# Reviewing a minibinder against a bacterial 2Fe-2S ferredoxin-type domain

The starting design is a helical minibinder of 69 residues that rests its first two helices against a bacterial 2Fe-2S ferredoxin-type domain-containing protein. All structures and outcomes here are computed predictions, and none has been confirmed by experiment.

Target sequence: MFKVVIDPQGLEARLLPGSCLTELEFELYGQESVSFGCKVGACGACVVEVVEGLANLGIKGCDEQRFLETLGYSRETFRLACQCHLNGAVRIRAVSSLHE

Starting binder sequence: SEDEEENPNDRFIRRYVRRLRRHIRRAIRQGDREVLRQLEKVLRIFARKVRSRRLKRRIRRILRMIRRN

This is the structural model for those sequences.
């Protein structure tokens, strides 16, 4: 089990190694943590900023990077949570909707 | 475009639009309005960023299809 911490609330979840972060939806059911929508990397509902453990979320592919850049999230620390697979402890922060 | 290499941003957006069509049709069929609303927001941003007028018109047609459903 690897720990996922969600700032600023400090919510904690534990997921099996290799789990997609979409599992947070179930582990934190009823709590506002990370929003998910399409789950195929086509919408911006699940954008997170990685505070710690970026290397533990798998590699950001070119399409994910281009998608995020086009939406205005160009830093390497931005990820689509639905495209992340957990391989170590991480700390993340949910980013506001596309039209904050 | 027709006589020179498409810029990388337009090429990416064209590929995104091509991939997206099946997901939009599925969401319409299933009445998944939240997914459609999220995709609409992305497409509006992408329509503003493309240089190709043809691709921009294609995105606008998709947006009209989403709004009708």
């Amino acid at each position: 089990m690897f720990k996922v911490v969600i700032d600023p609330q400090g919510l904690e979840a534990r997921l099996l190694p290799g789990s997609c972060l979409t599992e947070l939806e179930f582990e934190l059911y009823g709590q506002e943590s990370v929003s998910f929508g399409c789950k195929v990397g086509a919408c911006g509902a699940c954008v997170v900023e990685v505070v710690e453990g970026l290397a533990n979320l798998g590699i950001k592919g070119c399409d994910e990077q281009r998608f995020l850049e086009t939406l205005g999230y160009s830093r390497e620390t931005f990820r689509l949570a639905c495209q992340c697979h957990l391989n170590g402890a991480v700390r993340i922060r949910a980013v506001s909707s596309l039209h904050e | 475009s027709e006589d020179e290499e498409e810029n990388p941003n337009d090429r990416f957006i064209r590929r995104y639009v091509r991939r997206l069509r099946r997901h939009i049709r599925r969401a319409i069929r299933q009445g998944d309005r939240e997914v459609l609303r999220q995709l609409e927001k992305v497409l509006r941003i992408f329509a503003r960023k493309v240089r190709s007028r043809r691709l921009k018109r294609r995105i606008r047609r998709i947006l009209r299809m989403i709004r009708r459903n």

On binder helix 1, Phe12 and Arg15 meet the target helix that carries Asp63 and Phe67, while Tyr16 and His23 reach a cysteine-rich target loop. On binder helix 2, Val35, Gln38 and Leu39 line that loop, and Val42 spans loop and helix. Binder Ile45, Phe46 and Lys49 continue along the target helix, and Lys41 lies against target Leu98.

Below, substituted residues are always the binder's, and the partners they touch are the target's.

## Leucine 39 to phenylalanine

Leu39, on helix 2, sits against target Ala42 and Cys43. With phenylalanine there, predicted affinity rises, and this design becomes the current lead. The ring keeps both partners and adds Cys38, so it probably helps by covering more of the loop.

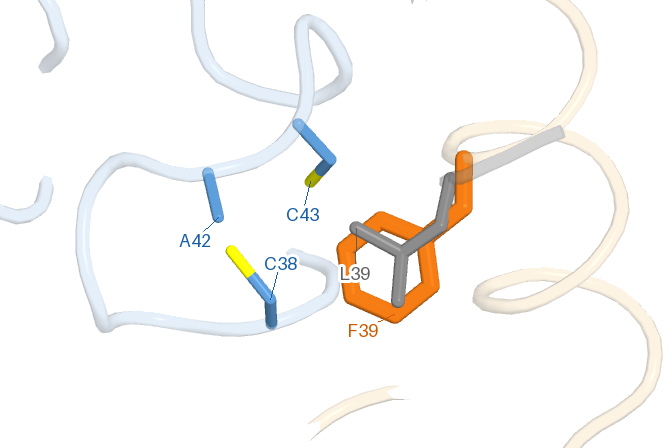
Leucine 39 to phenylalanine beside target Cys38, Ala42 and Cys43, with the old side chain gray, the new one orange and target residues blue. In every panel, a dashed line is a polar contact in that particular model; the discussion ignores those that don't recur across predictions.

## Arginine 19 to asparagine, phenylalanine 46 to isoleucine

In the current lead, Arg19 on helix 1 hydrogen-bonds to the backbone of target Val40, and Phe46 covers Phe67, Thr70 and Leu71. The pair is expected to hurt and is dropped. Asn19 has no lasting contact, Ile46 only grazes the target helix, and binder Ile45 loses Leu71. Shorter reach at either position could be responsible.

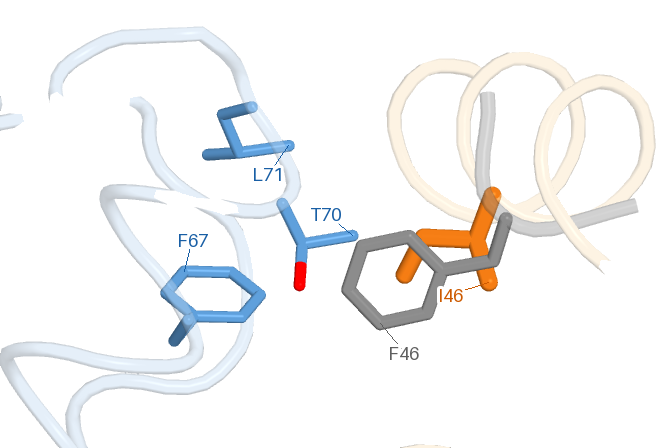
Phenylalanine 46 to isoleucine beside target Phe67, Thr70 and Leu71.

## Valine 42 to isoleucine

Val42 nestles among target Cys43, Phe67 and Leu71. Predicted affinity falls with isoleucine, so valine stays. The partners are unchanged and do not explain the loss, though the larger side chain may crowd a snug site.

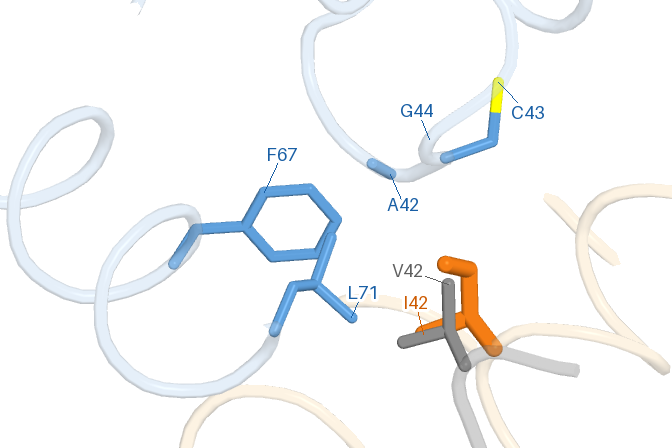
Valine 42 to isoleucine among target Cys43, Phe67 and Leu71.

## Proline 8 to aspartate, asparagine 9 to leucine, tyrosine 16 to histidine, lysine 56 to arginine

The Pro8 backbone hydrogen-bonds to target Arg66, and Asn9 brushes Arg66 and Thr70. Tyr16 lies against Ala42 and Phe67 and bonds to the Ala42 backbone, while Lys56, on helix 3, has no regular partner.

Together the substitutions are expected to help, and all four enter the current lead. His16 preserves the tyrosine's contacts, Asp8 and Leu9 touch only lightly, and Arg56 stays unengaged. Binder Leu20 gains target Ala42, while binder Val42 and Phe46 lose Leu71. These shifts offer no clear explanation, and no single substitution can be credited.

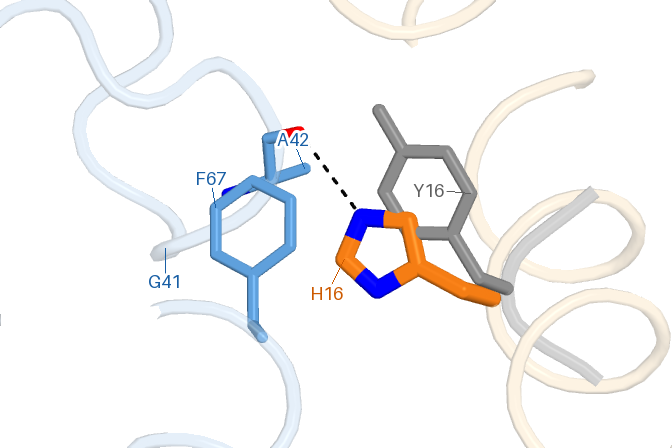
Tyrosine 16 to histidine beside target Gly41, Ala42 and Phe67.

## Phenylalanine 46 to leucine, arginine 48 to lysine

Phe46 now rests on target Phe67 and Thr70, and Arg48, also on helix 2, forms a salt bridge with Glu100. Predicted affinity is about the same, and the current lead stands. Leu46 merely skims Thr70, the salt bridge disappears, and binder Val42 gains target Leu98. Either the lost contacts matter little or the new one offsets them.

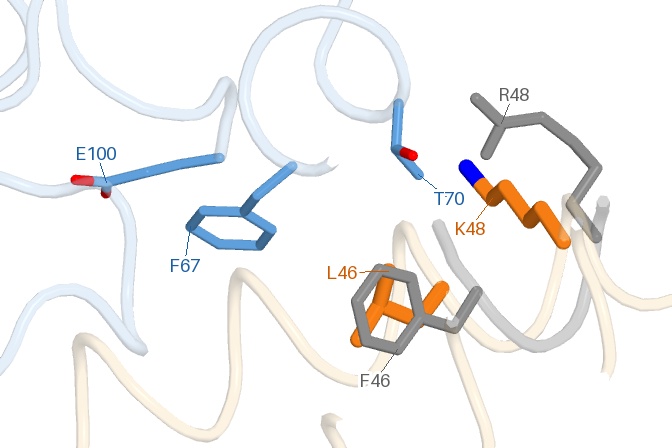
Phenylalanine 46 to leucine and arginine 48 to lysine, with target Phe67, Thr70 and Glu100.

## Phenylalanine 12 to leucine, arginine 19 to leucine, glutamine 38 to asparagine, valine 42 to threonine

Phe12 spans target Asp63, Arg66 and Phe67, and Arg19 bonds to the Val40 backbone. Gln38 touches Cys43 and Ala45, and Val42 touches Cys43 and Phe67.

Predicted affinity falls sharply, and the set is discarded. Leu12 retains only Arg66 and Asn38 only Ala45, while Leu19 trades the hydrogen bond for contact with Ala42. Thr42 adds a bond to the Cys43 backbone, and binder His16 moves its bond from Ala42 to Gly41. Thinner coverage of both helix and loop is a plausible cause.

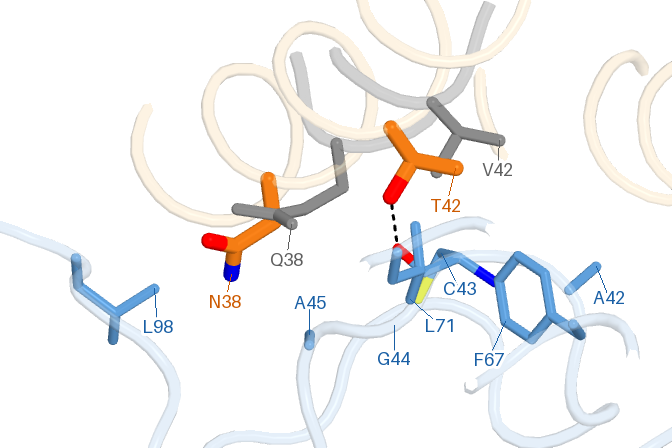
Valine 42 to threonine and glutamine 38 to asparagine, with target Cys43, Ala45 and Phe67.

## Leucine 9 to phenylalanine, arginine 15 to tyrosine, phenylalanine 39 to valine, phenylalanine 46 to asparagine

Leu9 brushes target Arg66 and Thr70, and Arg15 forms a salt bridge with Asp63. Phe39 covers the cysteine loop, and Phe46 covers Phe67 and Thr70. This combination is expected to hurt badly and is not kept. The binder can no longer be placed reliably, so its new contacts are unknown. Removing two interface rings and a charge pair together probably takes away too much.

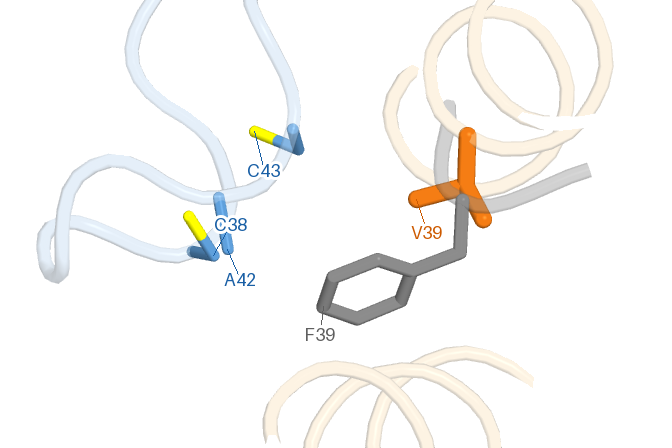
Phenylalanine 39 to valine, with target Cys38, Ala42 and Cys43.

## Arginine 19 to leucine, glutamine 38 to asparagine, arginine 48 to leucine, lysine 49 to arginine

Arg19 bonds to the target's Val40 backbone, Gln38 meets Cys43 and Ala45, Arg48 pairs with Glu100, and Lys49 leans on Thr70. Predicted affinity falls, leaving the current lead in place. Leu19 touches Ala42, Asn38 keeps only Cys43, and Leu48 disengages. Arg49 gains a hydrogen bond to the Thr70 backbone, apparently too little to repay the losses.

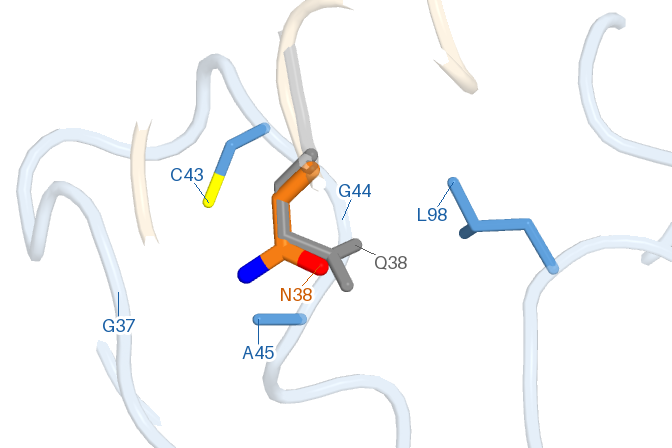
Glutamine 38 to asparagine beside target Cys43, Gly44 and Ala45.

## Phenylalanine 12 to alanine, histidine 16 to leucine, arginine 19 to isoleucine, phenylalanine 39 to valine

Phe12 covers the target helix and Phe39 the loop, whose backbone hydrogen-bonds with His16 and Arg19. The fall in predicted affinity is large, and the design is set aside. No dependable binding arrangement emerges, perhaps because the replacements offer neither broad rings nor side-chain hydrogen bonds.

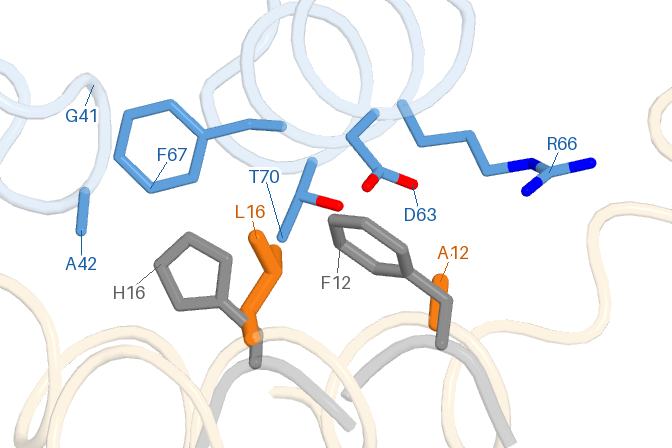
Phenylalanine 12 to alanine and histidine 16 to leucine, with target Ala42, Asp63, Arg66 and Phe67.

## Phenylalanine 39 to lysine

Phe39 lies across target Cys38, Ala42 and Cys43. This substitution alone is expected to hurt severely, so phenylalanine remains. The binder's position on the target becomes uncertain. Lysine would put a charge against a largely nonpolar patch, probably shedding water without finding a compensating partner.

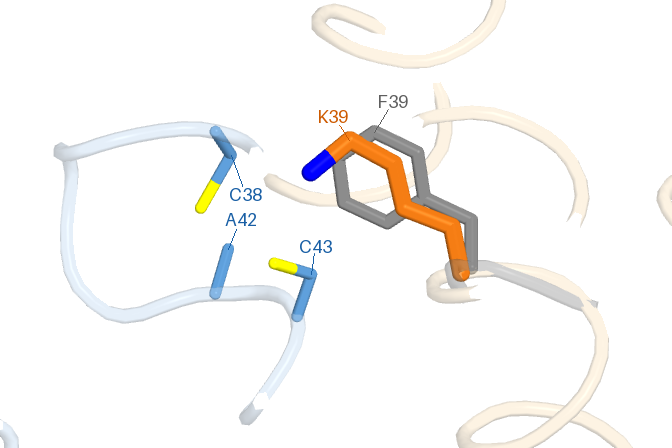
Phenylalanine 39 to lysine, overlaid on the earlier design's pose, with target Cys38, Ala42 and Cys43.

## Leucine 20 to alanine, glutamate 34 to lysine

Leu20, on helix 1, touches target Ala42, while Glu34, on helix 2, has no consistent partner. Predicted affinity rises, and both substitutions join the current lead. Ala20 gives up its contact, but Lys34 hydrogen-bonds to Ser35 and the Phe36 backbone, and binder Val42 regains target Leu71. The new bonds are an appealing explanation, although the smaller Ala20 could also let the helices settle better.

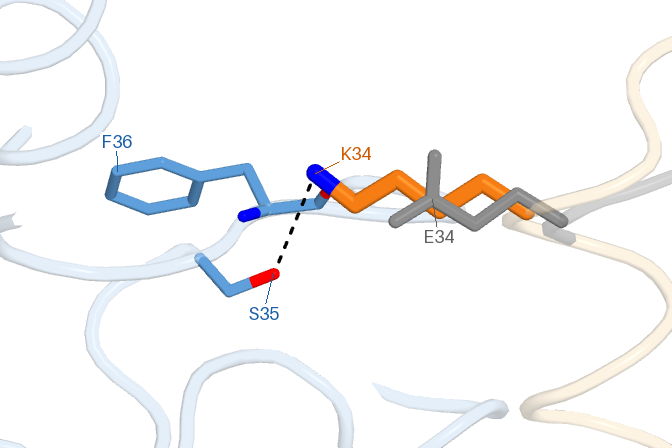
Glutamate 34 to lysine beside target Ser35 and Phe36.

## Histidine 16 to phenylalanine, arginine 19 to glutamine

His16 and Arg19 bond to the target backbone at Ala42 and Val40, respectively. Replacing them is expected to hurt, so both stay. Phe16 still lies against Ala42 and Phe67, but its ring cannot make the hydrogen bond, and Gln19 loses regular contact. The loss of one or both bonds is the likely cost.

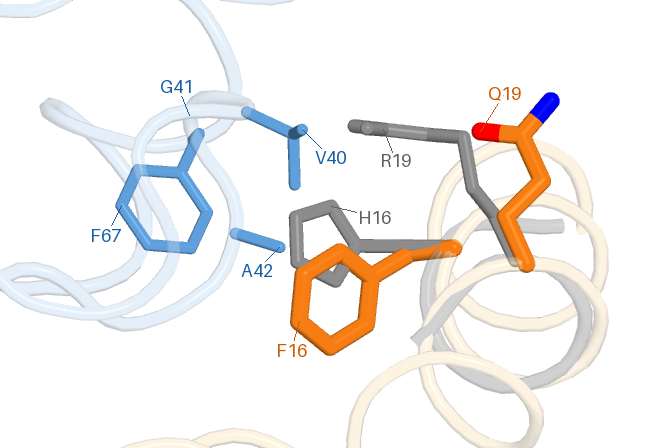
Histidine 16 to phenylalanine and arginine 19 to glutamine, with target Val40, Ala42 and Phe67.

## Histidine 16 to tyrosine, phenylalanine 39 to methionine, phenylalanine 46 to leucine, arginine 48 to lysine

His16 meets target Ala42 and Phe67, Phe39 the cysteine loop, and Phe46 both Phe67 and Thr70. Arg48 now only grazes Glu100.

Predicted affinity falls, and none of the four is carried forward. Tyr16 keeps the histidine's contacts, but Met39 loses Cys38, Leu46 loses Phe67 and Lys48 has no partner. Binder Gln38 gains a bond to the Cys43 backbone. Because the same substitutions at 46 and 48 were roughly neutral earlier, suspicion rests on position 39 or 16.

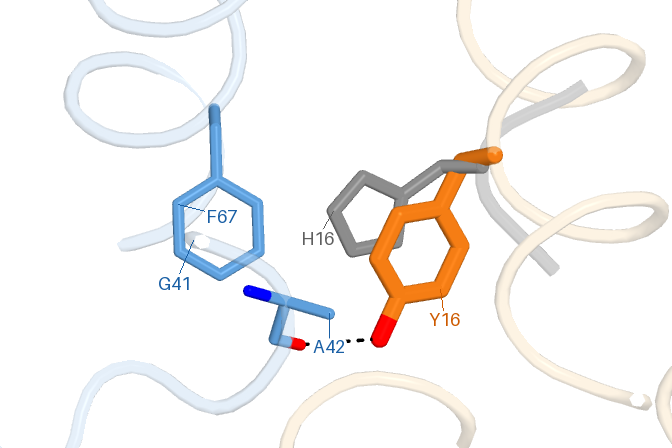
Histidine 16 to tyrosine beside target Gly41, Ala42 and Phe67.

## Glutamine 38 to serine, lysine 41 to arginine

Gln38 sits against target Cys43 and Ala45, and Lys41 against Leu98. Little change in affinity is predicted, and the current lead is retained. Ser38 keeps both loop partners, while Arg41 makes no lasting contact, suggesting that the Leu98 contact contributes little.

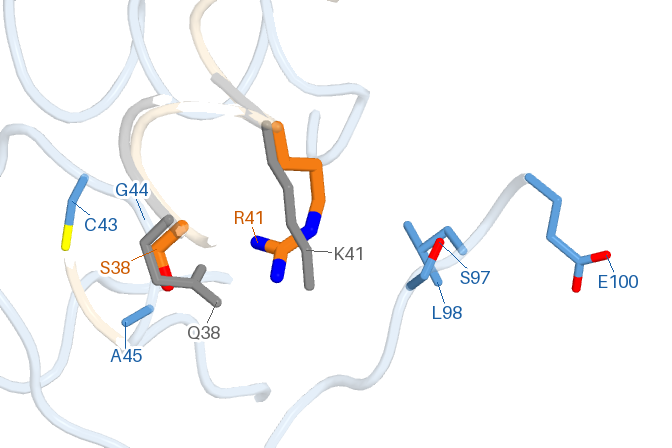
Glutamine 38 to serine and lysine 41 to arginine, with target Cys43, Ala45 and Leu98.

## Leucine 9 to methionine, histidine 16 to asparagine, arginine 19 to leucine, valine 42 to proline

Leu9 skims target Arg66 and Thr70, His16 and Arg19 bond to the loop backbone, and Val42 sits among Cys43, Phe67 and Leu71.

Predicted affinity falls steeply, and the design is dropped. Met9 and Asn16 make only glancing contacts, Leu19 touches Val40 and Ala42 without the hydrogen bond, and Pro42 exchanges Phe67 and Leu71 for Leu98. Binder Lys34 also loses its Ser35 bond. Proline may distort helix 2, compounding the lost bonds.

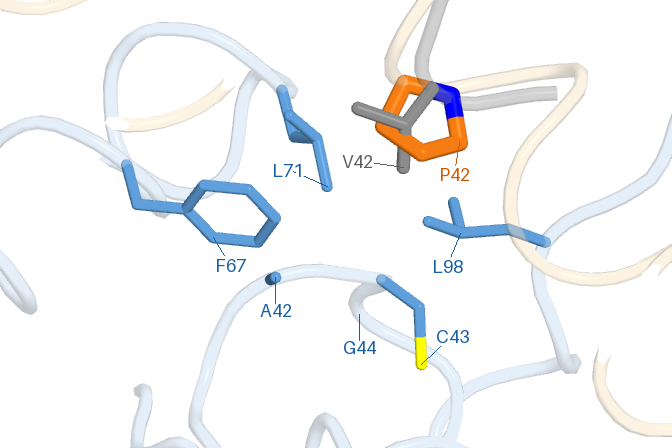
Valine 42 to proline among target Cys43, Phe67, Leu71 and Leu98.

## Arginine 19 to lysine, valine 42 to threonine

Arg19 bonds to the target's Val40 backbone, and Val42 contacts Cys43, Phe67 and Leu71. The pair is expected to make little difference and is not adopted. Lys19 preserves the bond, and Thr42 keeps Phe67 and Leu71 while bonding to the Cys43 backbone, though binder Lys34 loses Ser35. A long hydrogen-bond donor and a valine-sized side chain seem to be adequate stand-ins.

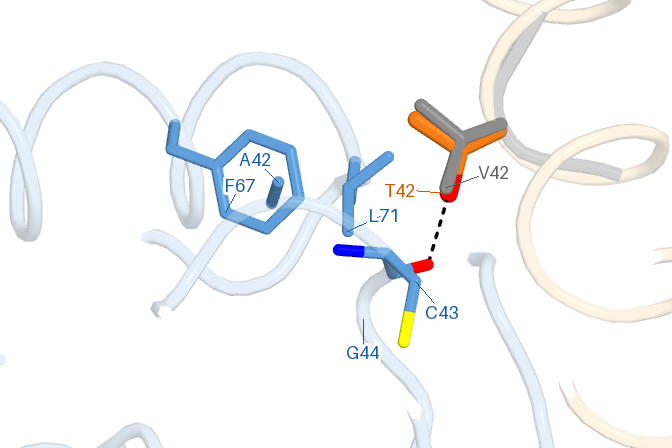
Valine 42 to threonine among target Cys43, Phe67 and Leu71.

## Lysine 41 to arginine

Lys41 rests against target Leu98. With arginine, predicted affinity holds about level, so the current lead is unchanged. Arg41 touches Leu98 and Glu100 and bonds to the Ser97 backbone, while binder Val42 loses target Leu71. The added contacts may be offset by that loss, or may count for little on a possibly mobile tail.

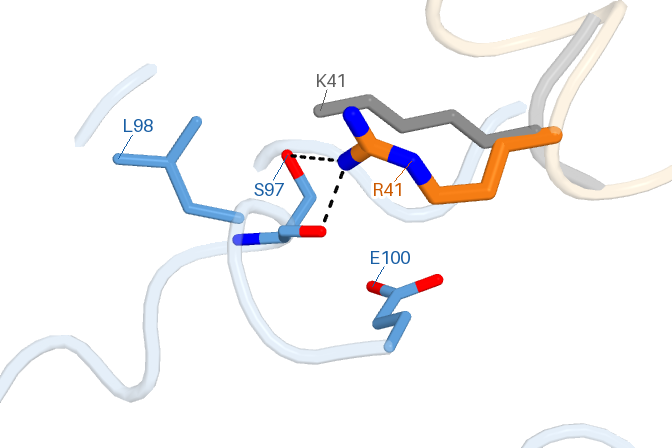
Lysine 41 to arginine beside target Ser97, Leu98 and Glu100.

## Leucine 9 to phenylalanine, arginine 15 to glutamine, glutamine 38 to isoleucine, lysine 49 to tryptophan

Leu9 brushes target Arg66 and Thr70, Arg15 pairs with Asp63, Gln38 meets Cys43 and Ala45, and Lys49 touches Thr70. These substitutions are expected to hurt and are left out. Phe9 settles on Thr70 and Ile38 adds Leu98 and His99, but Gln15 and Trp49 disengage, and binder Val42 and Ile45 lose Leu71. The missing salt bridge and reduced helix contact may outweigh the gains.

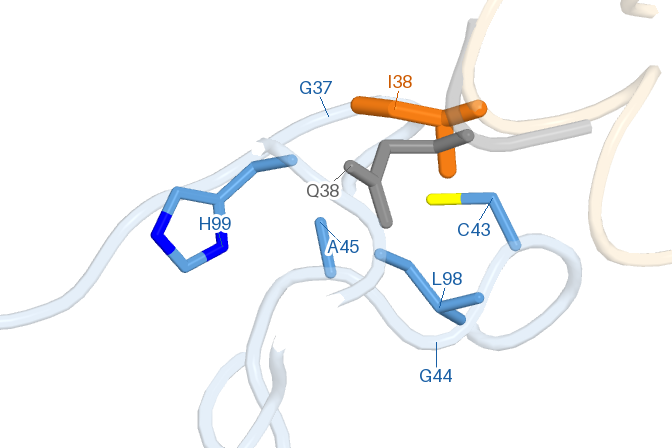
Glutamine 38 to isoleucine, with target Cys43, Ala45, Leu98 and His99.

## The resulting design and what the target wants

The best design overall is the one that adds leucine 20 to alanine and glutamate 34 to lysine. It also inherits Asp8, Leu9, His16, Phe39 and Arg56. Its predicted affinity is far above that of the start, and its interface is modelled with confidence.

Final binder sequence: SEDEEENDLDRFIRRHVRRARRHIRRAIRQGDRKVLRQFEKVLRIFARKVRSRRLRRRIRRILRMIRRN

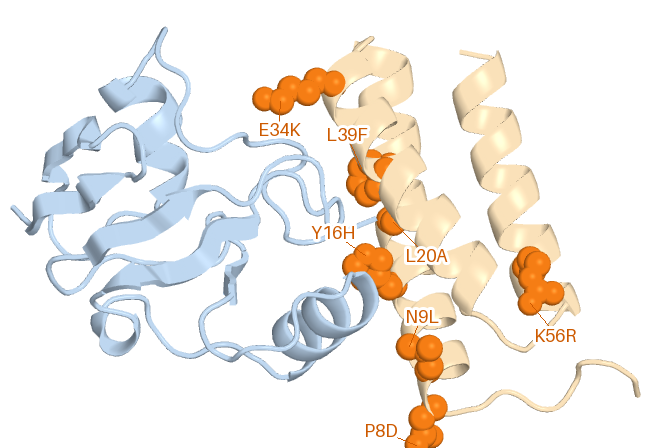
The whole final complex, with the target pale blue, the binder pale orange and side chains that differ from the start as orange spheres.

The predictions favor a binder that holds the target's cysteine loop and neighboring helix together. The clearest evidence, from single substitutions, is for phenylalanine at binder position 39 and a compact side chain at 42, where valine is preferred to isoleucine. Threonine also appears tolerable at 42.

Combined substitutions suggest, less firmly, that the loop wants hydrogen-bond donors from the binder: histidine at 16, arginine or lysine at 19, and lysine at 34, tested only alongside alanine at 20. Against the target helix, they favor keeping binder Phe12, Arg15 opposite target Asp63, and phenylalanine or perhaps leucine at 46. Binder positions 41 and 48 look more forgiving, and serine appears acceptable at 38.

The predictions argue against lysine at 39 and extra bulk at 42, and against combinations that put valine at 39, put proline at 42 or remove the hydrogen bonds to the loop backbone.